The target is an HTH cro/C1-type domain-containing protein from Chromobacterium.

Target sequence: MLSMSTYGERVRDRRIELGMSQGELAKLIGAKNQSTVGNIETRNGSSRYTLQLSKALRVNYTWLETGEGEKEAPLQLDSTMGEGSVIVARDLEELAEMIGDLETERLHALIAKALDRHAKKKAP

Starting binder: SNVIELTVKLEIEGIPLTLDIVITEKSIMIQINVDDDMYAILFKYEDGKIKIYMEDDDGFLVEV

Structure prediction before any mutation:
């Protein structure tokens, strides 16, 4: 009987399978510090980088997130891979209709935080 | 295999944002990209209800 793995263990074990250093993986996922991968690998819990990790490690997103389902994902370097759906939303209400009933107050707050940080980068 | 990946482009107060949204059977991840920064919120179905995870100061998703 296999033990349930943690999110961090799945990242670490797969990175090692692919012969990558933590620094190489950090670069592939766009993390600013290589310690980000080390921290991810030692914690039990989802990372904000799950999408990028699933692509860099060539694993299915759901498997990485939960440990369930098929582990291996197809290589995504092929030009025949369709681009994911790209849509333009006019405002947050249109976005909410597209993705159902999400708790949008927290999403709005996070967007506001991101915009505030953007303004501070431009001010100095 | 039952994963939907969407990219949504919008503009708020003249600032372009790109949202990458990943929908699975039991979760929705929304990544908000502004300039070179990325922020995330995760909605996850657990224990018969929707739980919300947001970044802590170290960038890890924790239940709020």

Every structure and every verdict on binding here comes from prediction, not measurement.

## Step 1: E55D and F60Y

The binder's Glu55 forms a salt bridge with target Arg48, while its Phe60 rests against target Asn39, Ile40 and Arg43. What do the swaps E55D and F60Y do?

They are predicted to be harmless but no improvement, so the starting design remains the current lead. Asp55 keeps the bridge and adds a backbone hydrogen bond to target Arg117. Tyr60 hydrogen-bonds to Asn39 but leaves Ile40, perhaps an even trade.

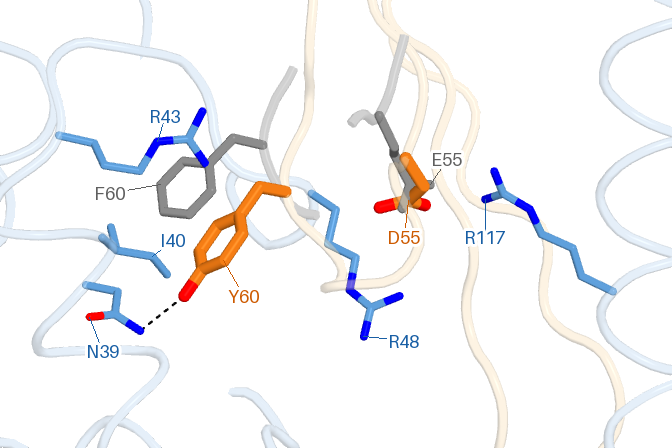
E55D and F60Y, with old side chains gray, new ones orange, and target residues including Asn39, Arg43 and Arg48 blue. Only one of the repeated predictions is pictured each time, with dashes for its possible hydrogen bonds; the text counts only contacts that most of the models share.

## Step 2: E5I and L6I

On the binder's first strand, Glu5 touches target Leu51 and pairs with target Lys55, while Leu6 grazes target Ser85. How do E5I and L6I fare?

The calculation disfavors them. Ile5 gains a backbone hydrogen bond to Ser85 and Ile6 meets target Ile87, but the salt bridge disappears, as does binder Thr7's packing against target Val86. Those losses may outweigh the gains.

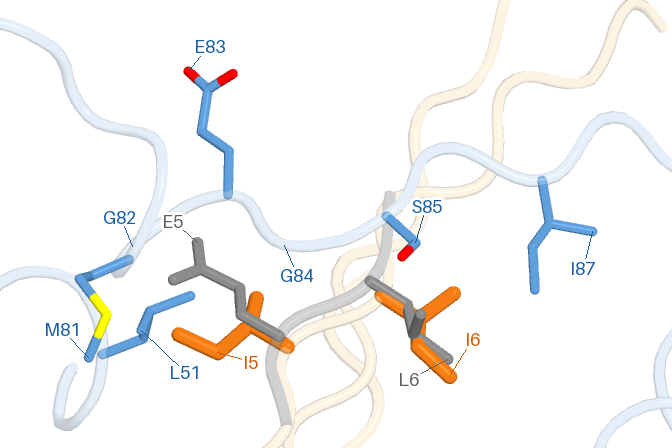
E5I and L6I beside target Leu51, Ser85 and Ile87.

## Step 3: V8A and Y39L

Binder Val8 brushes target Ile87, Ala89 and Leu95, and binder Tyr39 lies on a target helix at Leu110 and Ala114. Does shrinking both, with V8A and Y39L, matter?

The calculation is indifferent, and neither swap is kept. Ala8 settles against Ile87 and Leu39 additionally reaches target Lys113 and Arg117, possibly making up for the lost bulk.

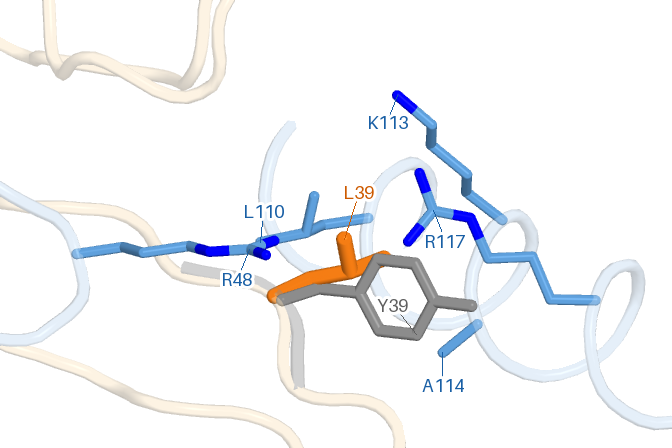
Y39L with target Leu110, Lys113, Ala114 and Arg117.

## Step 4: E55A

What if E55A removes the binder's fifth-strand charge that pairs with target Arg48?

The swap is predicted to be helpful and enters the current lead. Ala55 still touches Arg48, and its backbone hydrogen-bonds to target Arg117. Asp55 makes that bond too, so the benefit may lie elsewhere: binder Leu10, Ile41 and Met54 gain contacts with target Asp91, Ile111 and Lys113, respectively.

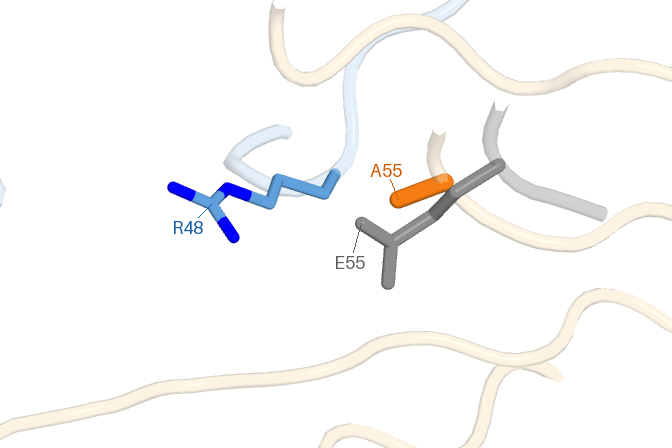
E55A next to target Arg48.

## Step 5: D20S

Asp20, on the binder's second strand, only skims target Leu51. What comes of D20S?

It is strongly disfavored by the calculation. Ser20 skims Leu51 just as lightly, so local contacts don't explain the result. The effect may be indirect, since binder Lys9 loses its backbone pairing with target Ala89 and the first strand stops packing against target Val86.

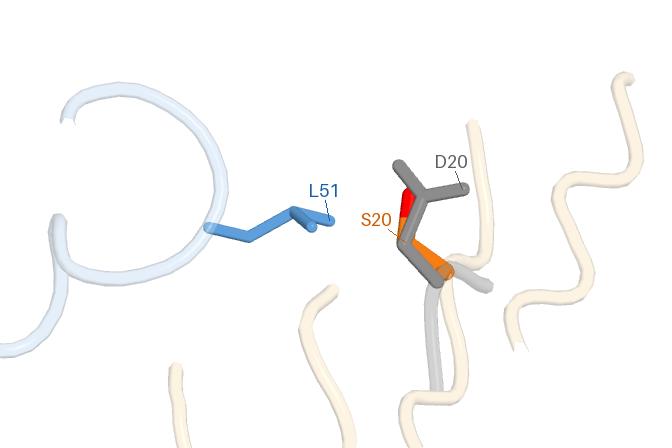
D20S near target Leu51.

## Step 6: L10I and I50Q

Binder Leu10 sits against target Ala89, Asp91 and Leu92, whereas binder Ile50 has no lasting target contact. How does the design respond to L10I and I50Q?

The calculation favors the pair, and both carry forward. Ile10 adds target Arg90 to its neighbors, and Gln50 hydrogen-bonds to the backbone of target Glu103. Isoleucine's preference for strands or the new polar contact could be responsible.

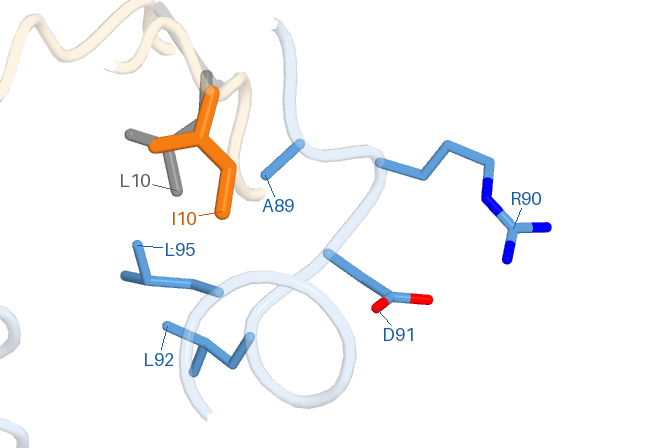
L10I among target Ala89, Arg90, Asp91 and Leu92.

## Step 7: I12F and L61M

The binder's Ile12 touches target Leu92 and Leu115. Its Leu61 runs along the target loop from Ser46 to Arg48, pairing backbones with Ser46. What happens with I12F and L61M?

Together they are predicted to be helpful, and they join the current lead. Phe12 keeps both leucines and adds target His108, Ile111 and Ala112, while Met61 repeats the old contacts. The ring plausibly fills a hydrophobic space between helices, though neither swap is tested alone.

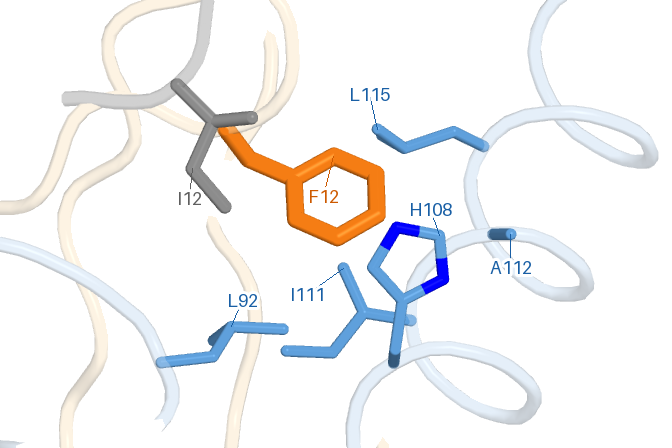
I12F amid target Leu92, His108, Ile111, Ala112 and Leu115.

## Step 8: A40D and A55V

Binder Ala40 and Ala55 both touch target Arg48 from neighboring strands. What is the effect of A40D with A55V?

It is predicted to be very harmful. Asp40 forms a salt bridge with Arg48 and Val55 keeps alanine's contacts, but binder Gln31, Met38 and Met61 lose contacts with target Gln52, Tyr49 and Arg48, respectively. Extra bulk or a partly buried charge may disturb this crowded patch.

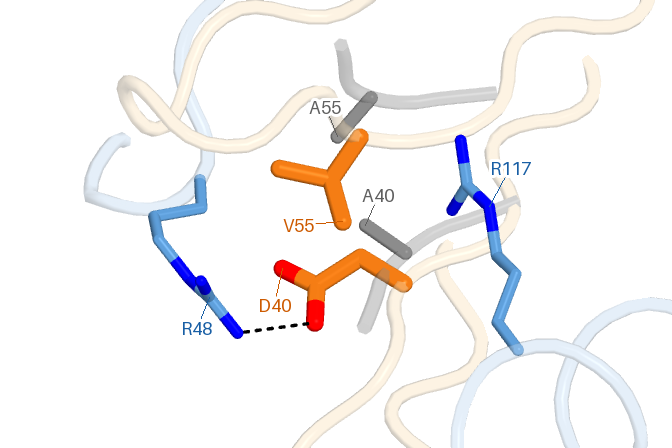
A40D and A55V with target Arg48 and Arg117.

## Step 9: L19Q

Leu19, on the binder's second strand, makes glancing contact with target Leu95. How does the polar swap L19Q turn out?

The calculation disfavors it heavily. Gln19 only brushes target Leu95 and Ile111, while binder Ile10 loses Leu95 and binder Ile21 and Ile23 lose target Ile99. An amide among these oily side chains probably loosens the whole cluster.

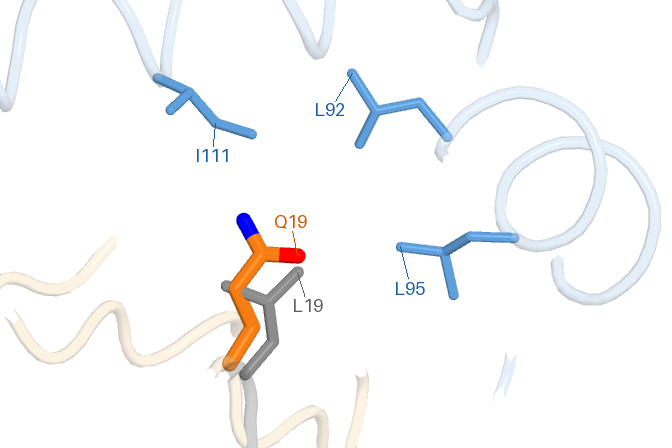
L19Q near target Leu92, Leu95 and Ile111.

## Step 10: M38W and M54I

Binder Met38 lies against target Arg48 and Tyr49, and binder Met54 against target Leu110, Lys113 and Ala114. What follows from M38W and M54I?

This pair is predicted to be harmful. Trp38 adds target Gln52 and a hydrogen bond to Arg48's backbone, but Ile54 retains only Lys113, and binder Asp37 lets go of target His118. Thinner coverage of that helix may be the cost.

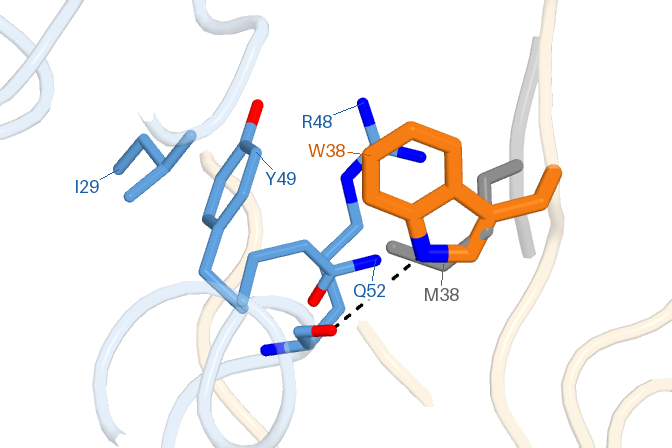
M38W beside target Arg48, Tyr49 and Gln52.

## Step 11: V22F and M54F

Binder Val22 contacts target Leu51 and Tyr61, while binder Met54 covers target Leu110, Lys113 and Ala114. What do two rings, V22F and M54F, bring?

The result is disfavored by the calculation. Phe22 finds no new partners, and Phe54 trades Leu110 for target Arg117. Position 22 may lack room for a ring, but the paired swaps leave that uncertain.

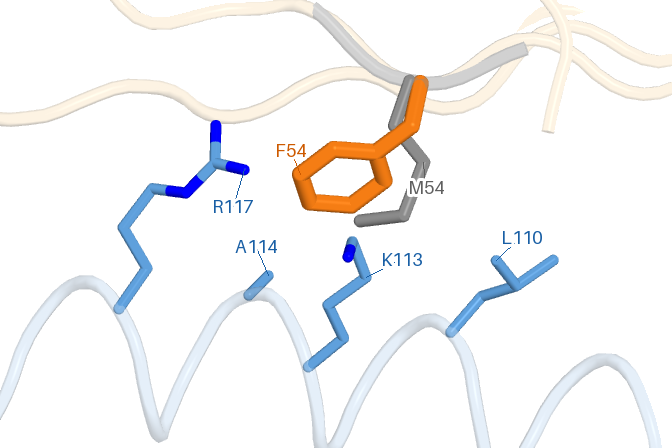
M54F along target Leu110, Lys113, Ala114 and Arg117.

## Step 12: I4S, V22I and V64I

In the binder, Ile4 has no stable target partner, Val22 meets target Leu51 and Tyr61, and Val64 grazes target Leu110 and Lys113. Do I4S, V22I and V64I shift anything?

The trio is predicted to be harmless, without displacing the current lead. Ile22 preserves valine's contacts, and the other two positions probably touch too little to matter.

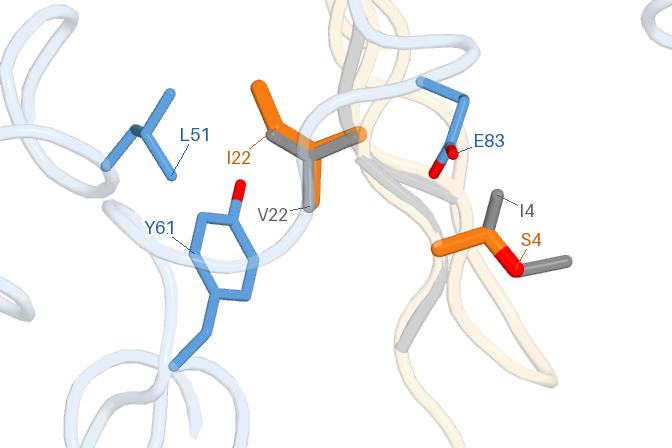
V22I and I4S with target Leu51, Tyr61 and Glu83.

## Step 13: K44H and Y45D

Binder Lys44 forms a salt bridge with target Glu65, and binder Tyr45 leans on target Asp101, hydrogen-bonding to its backbone. Where do K44H and Y45D leave the design?

About where it was, by the calculation, so the current lead stands. Neither new residue holds a lasting target contact, which suggests that the old interactions contribute little.

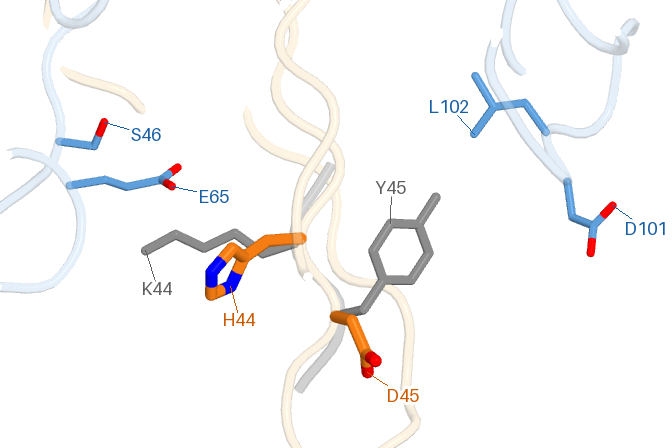
K44H and Y45D near target Glu65, Asp101 and Leu102.

## Step 14: I4V and V64L

Near the binder's ends, Ile4 makes no consistent target contact and Val64 just reaches target Leu110 and Lys113. What about I4V and V64L?

The calculation has no real preference, and they are set aside. Val4 stays unengaged and Leu64 remains marginal. Binder Tyr45 and Gln50 lose contacts with target Asp101, again hinting that this loop is forgiving.

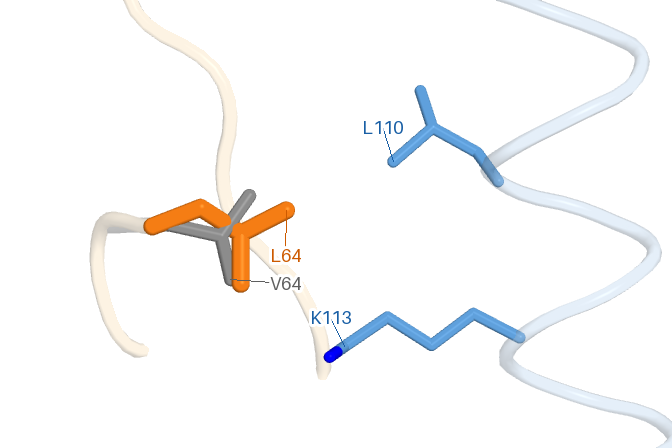
V64L by target Leu110 and Lys113.

## Step 15: Y45K

Binder Tyr45 touches the target's acidic Asp101. Does a positive charge, through Y45K, make a difference?

The swap is predicted to be harmless but brings no gain, and it is not kept. Lys45 forms no persistent target contact, perhaps because its flexible side chain is as comfortable in water.

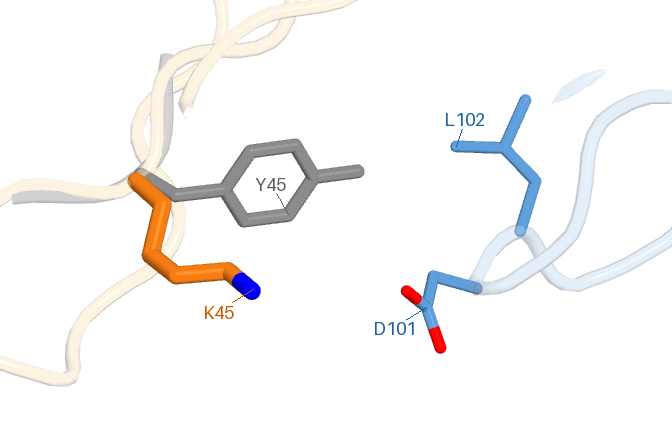
Y45K near target Asp101 and Leu102.

## Step 16: I4N and D37W

Binder Asp37 forms salt bridges with target Lys32, Lys121 and Lys122 and hydrogen-bonds to target His118, while binder Ile4 lacks a regular partner. How do I4N and D37W play out?

They are predicted to be neutral, leaving the current lead unchanged. Asn4 finds no partner, and Trp37 simply rests on His118. The bridges may be too exposed to be worth much, or binder Tyr39's new contacts with target Arg117 may compensate.

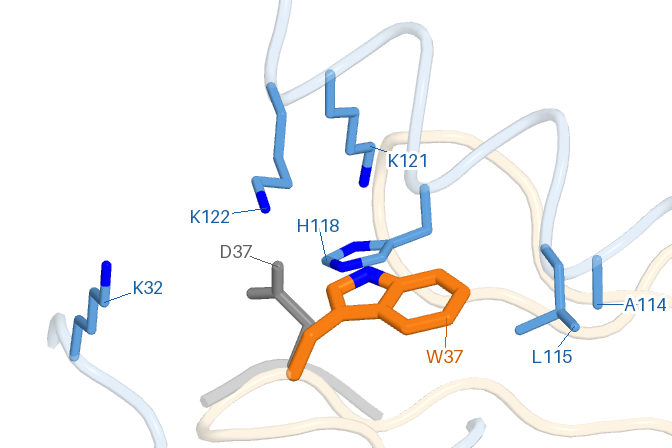
D37W with target Lys32, His118, Lys121 and Lys122.

## Step 17: M29F, M54F and A55E

In the binder, Met29 brushes target Ser47 and Tyr61, Met54 covers target Leu110, Lys113 and Ala114, and Ala55 touches target Arg48. What do M29F, M54F and A55E do together?

The calculation favors them, and all three enter the current lead. Phe29 nestles against target Arg48, Thr50 and Tyr61, Phe54 exchanges Leu110 for target Arg117, and Glu55 restores the Arg48 bridge. Given steps 4 and 11, Phe29 is a tempting explanation, but no variant isolates it.

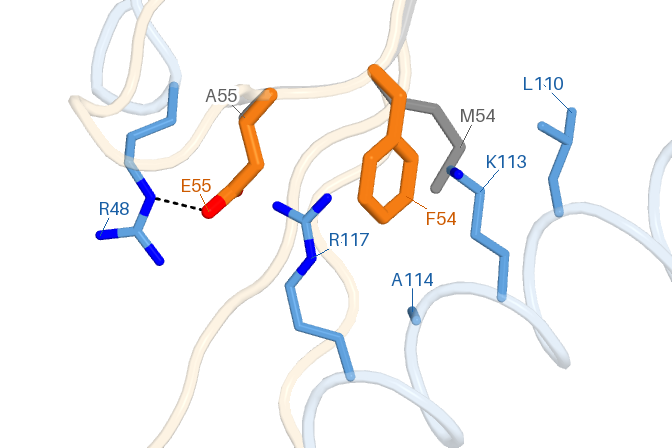
M54F and A55E beside target Arg48, Lys113, Ala114 and Arg117.

## Step 18: E13L and E55L

Glu13, in a binder loop, hydrogen-bonds to target His108, and binder Glu55 pairs with target Arg48. What is the verdict on E13L and E55L?

They are predicted to be severely harmful. Both polar interactions vanish, though Leu55 still touches Arg48. Since alanine does well at 55 without the bridge, the lost His108 bond or leucine's shape is a likelier cause.

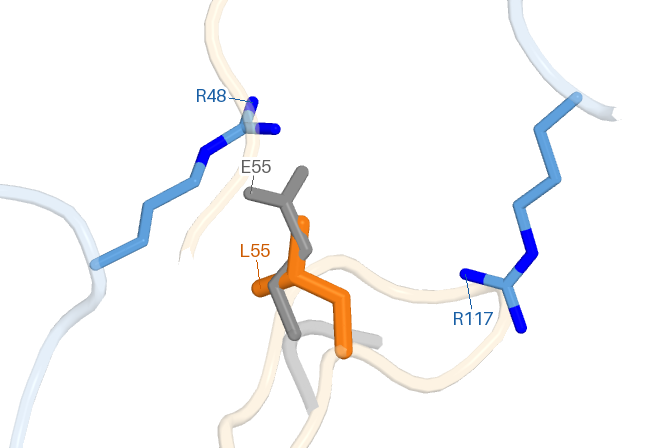
E55L with target Arg48 and Arg117.

## What this target wants

The best design comes from step 17 and is strongly favored over the start by the calculation. It carries L10I, I12F, M29F, I50Q, M54F and L61M, with position 55 back at glutamate.

Final binder: SNVIELTVKIEFEGIPLTLDIVITEKSIFIQINVDDDMYAILFKYEDGKQKIYFEDDDGFMVEV

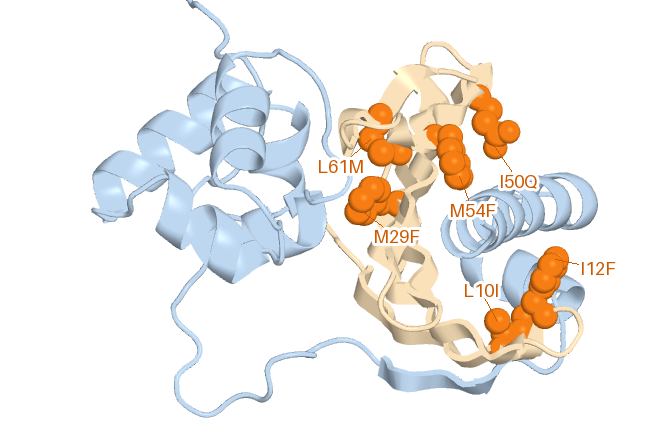
The final complex, with the target pale blue, the binder pale orange and side chains that differ from the start as orange spheres.

The predictions favor a binder that pairs backbones with the target: binder Thr7 and Lys9 with target Ser85, Ile87 and Ala89, and binder Gly59 and Met61 with target Arg48 and Ser46. They also favor hydrophobic side chains at binder positions 10, 12, 19, 21 and 23, facing target Leu92, Leu95, Ile99, Ile111 and Leu115, with room for a ring at 12.

Around target Arg48 and Tyr61, the preferred binder has an aromatic residue at 29, a small one at 40 and a compact hydrophobic one at 22. Position 55 accepts alanine or an acid, while 4, 37, 44, 45 and 64 appear tolerant.

The predictions argue against glutamine at binder position 19 and serine at 20, although both positions hardly touch the target. Less directly, the paired swaps suggest keeping binder Glu5 and Glu13 for target Lys55 and His108, and avoiding crowding at binder positions 40 and 55, even for an extra salt bridge.